Substitutions in an antibody Fv against a response regulator receiver protein

The target is a response regulator receiver protein from Desulfobulbaceae: MAKNVLIVEDEKLIGLMLAENVKELGCRVIGVVTNGQAAVRAVRNERPDAILMDISLDGTVDGIETARMIKAEGDIPILFFTGYQDPDLLSRADAVKPVGIVDKLDTTENIREAIRALLR

The starting Fv, with VH and VL each numbered sequentially, is: VH: QVQLVQSGAEVKKPGASVKVSCKASGYTFTGYYINWVRQATGQGLEWMGNMNPDDGGTGYAQKFQGRVTMTRNTSISTAYMELSSLRSEDTAVYYCARRPKWRFDGALYEMDVWGQGTTVTVSS VL: QSVLTQPPSVSAAPGQKVTISCSGSSSNIKRRLVYWYQQLPGTAPKLLIYDDKFRASGIPDRFSGSKSGTSATLGITGLQTGDEADYYCGTTDSARSNTYVFGGGTKLTVL

The predicted pose of the binder on its target:
Amino acid sequence: MAKNVLIVEDEKLIGLMLAENVKELGCRVIGVVTNGQAAVRAVRNERPDAILMDISLDGTVDGIETARMIKAEGDIPILFFTGYQDPDLLSRADAVKPVGIVDKLDTTENIREAIRALLR
Amino acid sequence: QVQLVQSGAEVKKPGASVKVSCKASGYTFTGYYINWVRQATGQGLEWMGNMNPDDGGTGYAQKFQGRVTMTRNTSISTAYMELSSLRSEDTAVYYCARRPKWRFDGALYEMDVWGQGTTVTVSS
Amino acid sequence: QSVLTQPPSVSAAPGQKVTISCSGSSSNIKRRLVYWYQQLPGTAPKLLIYDDKFRASGIPDRFSGSKSGTSATLGITGLQTGDEADYYCGTTDSARSNTYVFGGGTKLTVL
Repeated sequence: MAKNVLIVEDEKLIGLMLAENVKELGCRVIGVVTNGQAAVRAVRNERPDAILMDISLDGTVDGIETARMIKAEGDIPILFFTGYQDPDLLSRADAVKPVGIVDKLDTTENIREAIRALLR
Repeated sequence: QVQLVQSGAEVKKPGASVKVSCKASGYTFTGYYINWVRQATGQGLEWMGNMNPDDGGTGYAQKFQGRVTMTRNTSISTAYMELSSLRSEDTAVYYCARRPKWRFDGALYEMDVWGQGTTVTVSS
Repeated sequence: QSVLTQPPSVSAAPGQKVTISCSGSSSNIKRRLVYWYQQLPGTAPKLLIYDDKFRASGIPDRFSGSKSGTSATLGITGLQTGDEADYYCGTTDSARSNTYVFGGGTKLTVL
């Protein structure tokens, strides 16, 4: 299993679902963290090959700002996930130049296809 | 350039079937759903269904369930829509349109590129 | 009857402003992103507004979109004769298994 993936998601069941999809694609989940500060620390401690990032993280910084901070320190591919369709949030996320933005409520197959695109 | 080019106009009798093609070029065919939308003369747009070119999976509007079949041939980047048991009410222009499967760089999450339309006339 | 309700027609003089409404429900417009399409006579529809309020590439800023509750609105200012077209709202509908739905369309006449 060649690729290491970090998952940043504060909803436990969603984080477990994403982790299972990553593992089913033959990748290693190096962590499931629940906030932006933990994500930045995880990236500095063990640089992942790719990140699955919830846009709507609770805390001091949201997932979009977290992604911006991470990309400022290195070129890591990021796939965003969202549970709510908010046009201003999506516009901010697009500006980060992620691999993509996926609806958490999408089909399992579409979620897997997006994760495959991330891992290329 | 990105485009969808559809097959030519068809004239059919009631009870027959029609199969309309939609050839994609200028983009990765399997990265986008193909939607089919029809428009009867002087009427509005009516969504018929979509098809995932990667696995052939489909989702049909309830009105067309049982009469419509949406398929593809990925080797020639072409989508197809077949409507059976035609009636005069099926006389319309039929459009294909692509829609990304998810948001990615350079793609809008909506039907951004449409084919030119295929007129299907059902008359006795 | 369309799932999304639009006025059948609107008209205004060149240079004026017009709005086109699109009324739906909590299973579509309220909780889903709304899109607007322009269909010029004899042509395929063209994406005009995406994600409730953002203009597609190449669309001038006199076109705008907004949403409040279960209603969406397309605004067009500085009307030109070339704006004469049919306009459709569209979105997905959770009450219909997340399938796509269009409004009935609004014919804009520039007099």

All structures and effects on binding described here are computed, and none has been tested by experiment.

The first mutant carries VH W102L in CDR-H3, and here the substitution sharply lowers predicted binding. The tryptophan rests against target V102, E113 and A114, whereas with leucine the Fv has no reliable placement on the target. Leucine is also hydrophobic, but it is probably too small to cover the same surface as the indole ring.

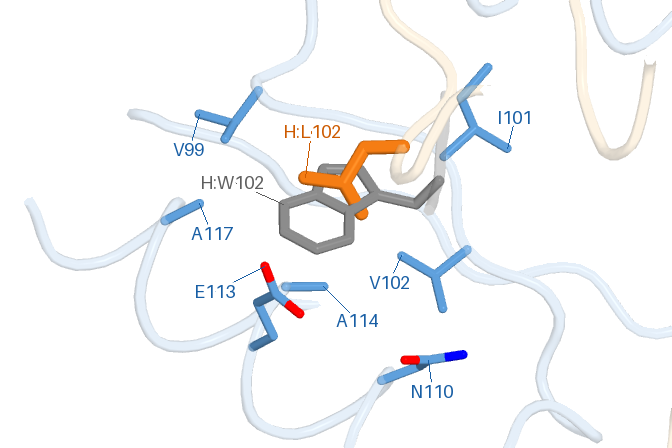
VH W102L near target V102, E113 and A114, with the old side chain in gray, the new one in orange and target residues in blue. Only one of the repeated predictions is pictured each time, with dashes for its possible hydrogen bonds; only those that persist from model to model count as bonds in the text.

After VH K101T, one position earlier, the Fv is predicted to hold the target far more loosely than the current lead, still the starting design. The lysine forms a salt bridge with target E113. Threonine has neither the charge nor the reach for that pairing, which may be why the mutant's binding mode is uncertain.

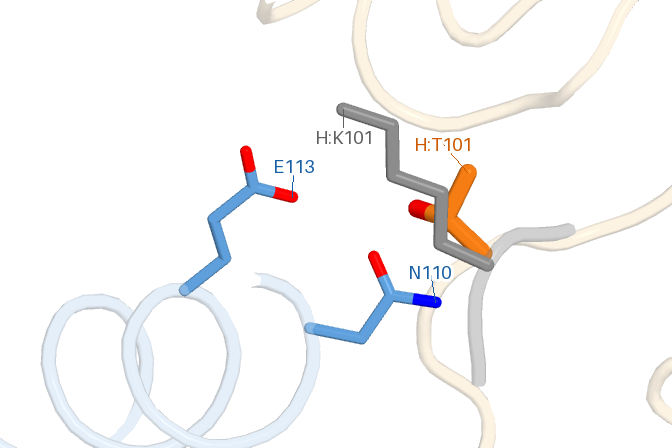
VH K101T, overlaid on the earlier design's pose, with target N110 and E113.

Given VH D55S in CDR-H2, the mutant is expected to surpass the current lead in binding. The aspartate only grazes target E109, while the serine makes a hydrogen bond to it. A neutral hydroxyl is likely a better neighbor for a glutamate than another negative charge. VH D55S is carried forward.

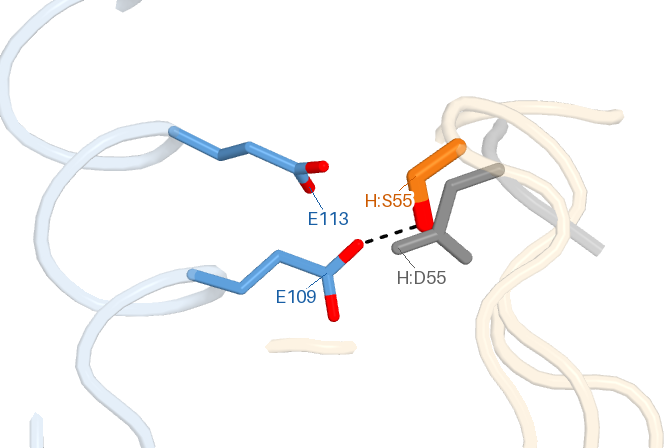
VH D55S with target E109 and E113.

The next mutant adds VH N52Y in the same loop, and the prediction is that it destabilizes binding. The asparagine hydrogen-bonds to target E109 and E113, but the tyrosine keeps no consistent contact, perhaps because its bulky ring cannot put a donor in the same place. A hydrogen bond from VH Y33 to target N110, seen in the starting design, returns without making up the loss.

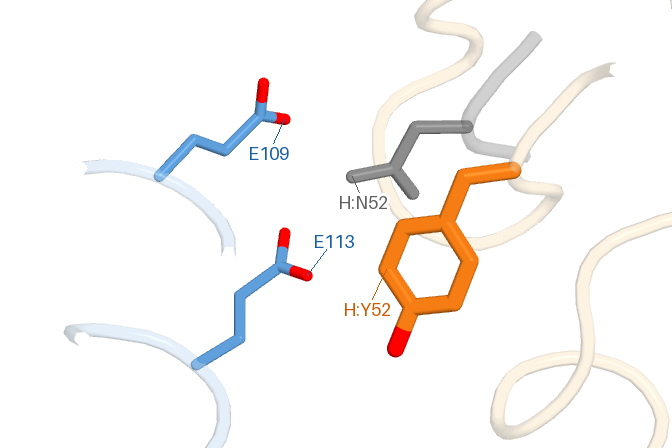
VH N52Y with target E109 and E113.

The modeled interface after VL L33Q, in CDR-L1, is plausibly much less stable. The leucine lies against target Q85 and P87, and with glutamine no dependable complex emerges. A polar amide is probably a poor replacement for hydrocarbon next to the nonpolar proline ring.

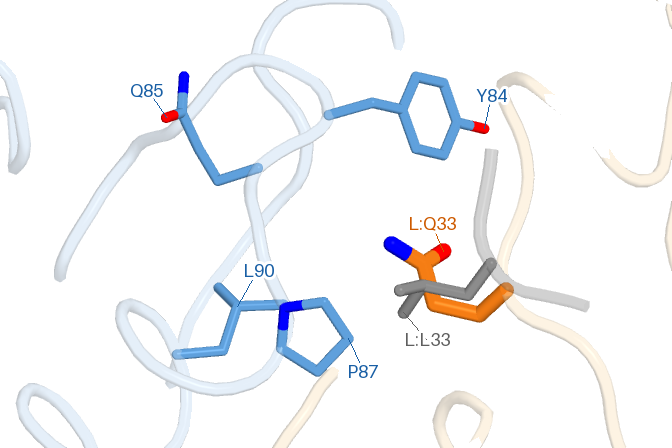
VL L33Q with target Y84, Q85, P87 and L90.

Here VH W102L, now made alongside VH D55S, again greatly lowers predicted binding. In the current lead the tryptophan contacts target V102, N110, E113 and A114, and the leucine mutant once more lacks a well-defined position. The gain in CDR-H2 does not appear to make the large ring dispensable.

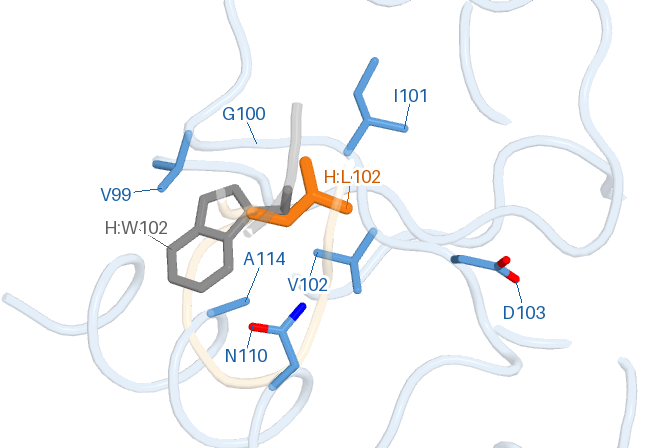
VH W102L, overlaid on the earlier design's pose, with target residues including V102, N110 and A114.

After VH K101S, the Fv is expected to grip the target much more loosely than the current lead does. The lysine has its salt bridge to target E113 and, in this background, a backbone hydrogen bond with target N110. With serine the complex cannot be modeled with confidence. As with threonine, a short hydroxyl side chain seems unable to replace a long, positive one.

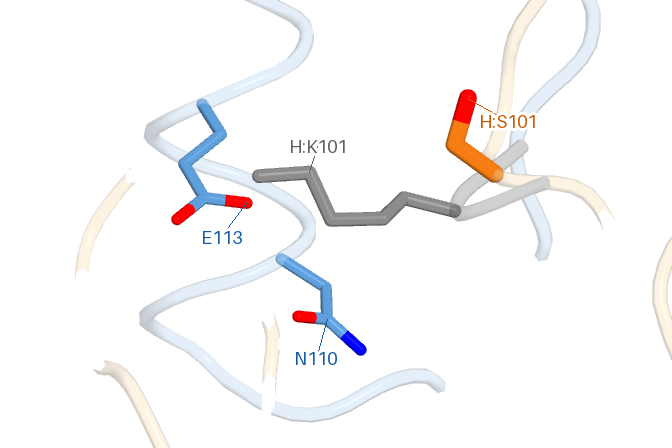
VH K101S with target N110 and E113.

Given VH K101Y, the mutant is expected to fall short of the current lead in binding. The salt bridge and backbone hydrogen bond give way to glancing contacts with target D106 and N110, while VL L33 gains packing on target L90. The penalty is milder than with serine or threonine, so bulk may offer some compensation. Still, all three replacements remove the positive charge, and all fare worse than lysine.

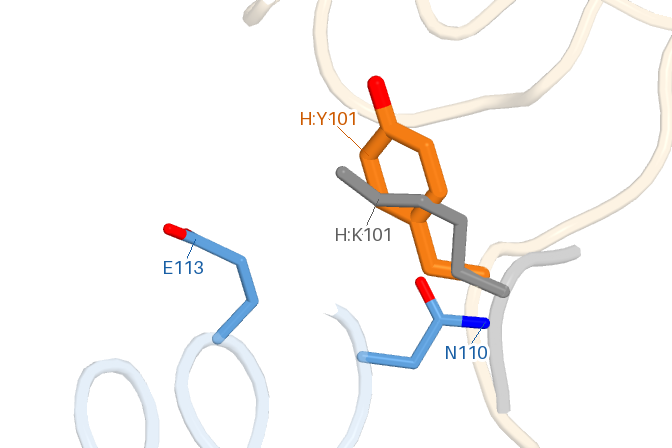
VH K101Y with target N110 and E113.

For VH N52P, the computed verdict is that binding is destabilized. Proline has no donor to offer target E109 and E113 and makes no lasting contact. The effects reach CDR-H3, where VH K101 loses its backbone hydrogen bond with target N110 and VH R103 loses a salt bridge with target D94, although VH Y33 regains its bond to target N110. The rigid ring may shift how the loops sit.

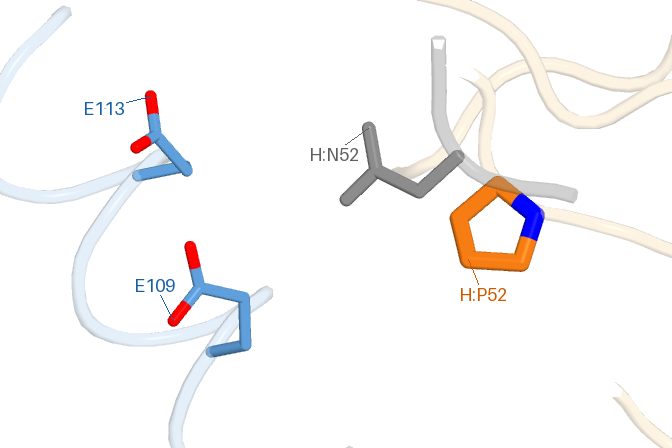
VH N52P with target E109 and E113.

The interface after VH W102M is predicted to be far less stable. Methionine keeps the tryptophan's packing on target V102 and A114 but gives up target N110 and E113, and new packing of VH S55 on target E109 does not offset this. Together with the leucine mutants, this suggests that the site needs a broad ring and that hydrophobicity alone is insufficient.

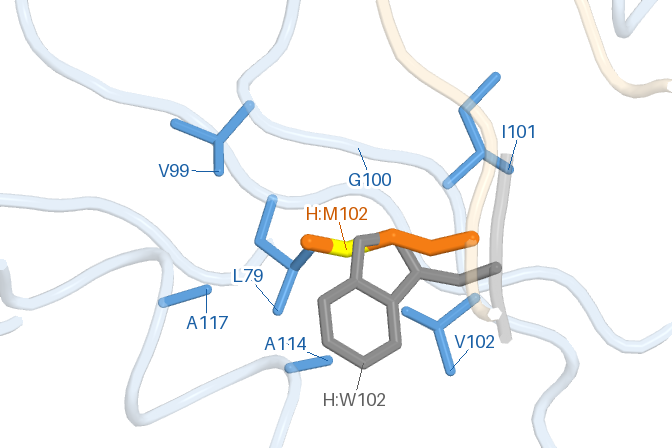
VH W102M with target residues including V102, A114 and A117.

Here VH N52D steeply lowers modeled binding. Aspartate has nearly the shape of asparagine, but it puts a negative charge beside target E109 and E113, where the amide made hydrogen bonds. VL L33 picks up contact with target L90, which does not rescue the mutant. Repulsion on top of the lost bonds would explain why this costs more than tyrosine or proline.

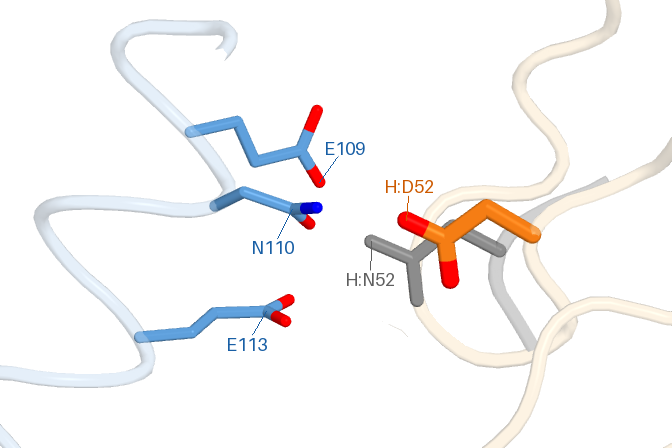
VH N52D with target E109, N110 and E113.

After VH N52E, the Fv is predicted to hold on far more weakly than the current lead does. The mutant settles into no trustworthy arrangement, so its contacts cannot be read. The likely cause is the same as for aspartate: an acid replaces a hydrogen-bond donor facing target E109 and E113.

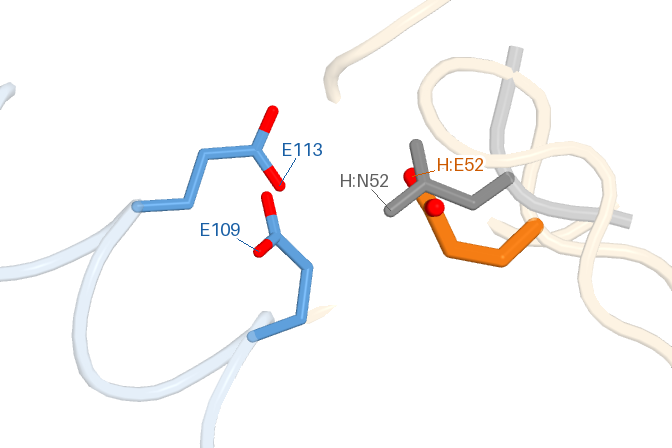
VH N52E with target E109 and E113.

Given VH L108R in CDR-H3, the mutant is expected to bind better than the current lead. Neither leucine nor arginine makes a persistent contact with the target, so direct contacts do not explain the result. Elsewhere, VH D54 gains a salt bridge with target R116, and VL L33 packs against target L90. The effect may be indirect, through loop shape or overall charge. VH L108R is kept along with VH D55S.

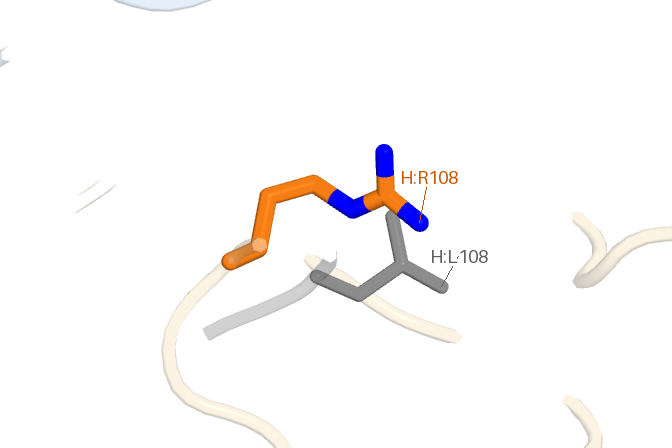
VH L108R, with no target residue near enough to be drawn.

For VH Y33G in CDR-H1, the prediction is a strong destabilization of binding. The tyrosine only brushes target N110 in the current lead, yet with glycine the Fv has no convincing placement. So light a contact does not account for so large a loss. The ring may support the neighboring loops, or glycine may leave the backbone too flexible.

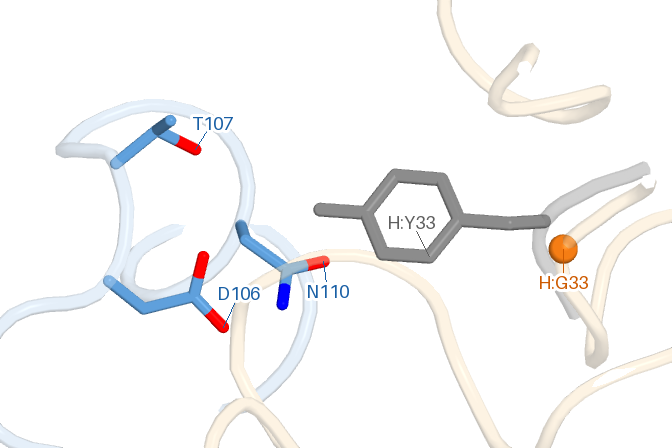
VH Y33G, overlaid on the earlier design's pose, with target D106, T107 and N110.

The modeled interface after VH G31I, also in CDR-H1, is plausibly more stable. Glycine has no regular contact with the target, while isoleucine just reaches target A117. VH W102 and VH F104 both gain packing on target L118. In exchange, VH N52 loses its hydrogen bond to target E109, and VL R32 loses a salt bridge with target D103. The added nonpolar contact appears to outweigh these losses, and VH G31I joins the current lead.

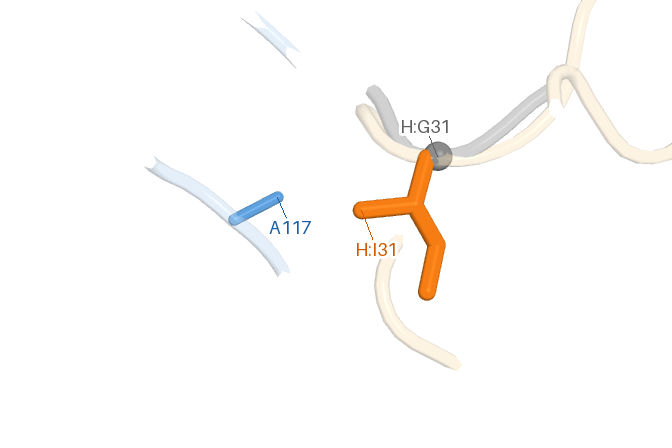
VH G31I with target A117.

Here VL L33I lowers predicted binding by a wide margin. Leucine lies against target Q85, P87 and L90, but isoleucine retains only Q85. VH W102 and VH F104 also lose target L118, while VH S55 gains packing on target E109. The two side chains are isomers, so shape is the likely cause: isoleucine branches closer to the backbone and may not spread across this patch. The leucine stays.

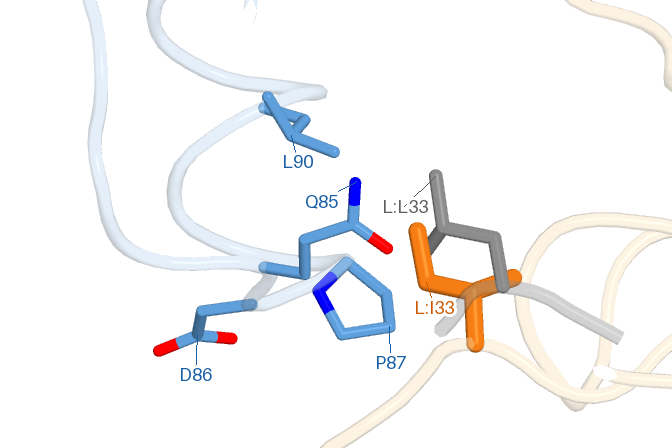
VL L33I with target Q85, D86, P87 and L90.

The best design overall combines VH G31I, VH D55S and VH L108R, and it is predicted to bind far better than the starting Fv, with a confidently modeled interface. Its sequence is: VH: QVQLVQSGAEVKKPGASVKVSCKASGYTFTIYYINWVRQATGQGLEWMGNMNPDSGGTGYAQKFQGRVTMTRNTSISTAYMELSSLRSEDTAVYYCARRPKWRFDGARYEMDVWGQGTTVTVSS VL: QSVLTQPPSVSAAPGQKVTISCSGSSSNIKRRLVYWYQQLPGTAPKLLIYDDKFRASGIPDRFSGSKSGTSATLGITGLQTGDEADYYCGTTDSARSNTYVFGGGTKLTVL

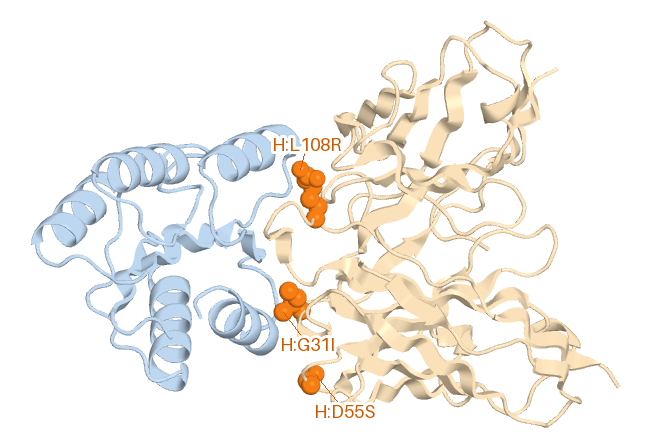
The whole final complex, with the target in pale blue, the Fv in pale orange and the side chains of VH I31, S55 and R108 as orange spheres.

The predictions favor an interface built around CDR-H3. VH position 102 needs the large ring of tryptophan, which in the final design spans target V102, N110, E113, A114, A117 and L118 and hydrogen-bonds to N110. VH position 101 favors a long, positive side chain that pairs with target E113. On the light chain, VL position 33 favors the nonpolar surface and particular shape of leucine against target Q85, P87 and L90.

Other modeled contacts come from positions that are not varied here. VH R103 lies against target L90 and I101, pairs backbones with I101 and forms a salt bridge with target D94. VH F104 covers target L118, VL D52 and VL F54 meet target P87, and VL K53 pairs with target D88.

Facing target E109 and E113, the predictions favor small, neutral hydrogen-bond donors, namely asparagine at VH 52 and serine at VH 55. Acids are best avoided at both, although neighboring VH D54 remains close to target E113 and has target R116 as a partner. Isoleucine at VH 31, tyrosine at VH 33 and arginine at VH 108 are each preferred to the one alternative examined, despite little or no direct contact. The models thus argue against shrinking the CDR-H3 anchors, making VL 33 polar or changing its branching, and assuming that a side chain is expendable because it hardly meets the target.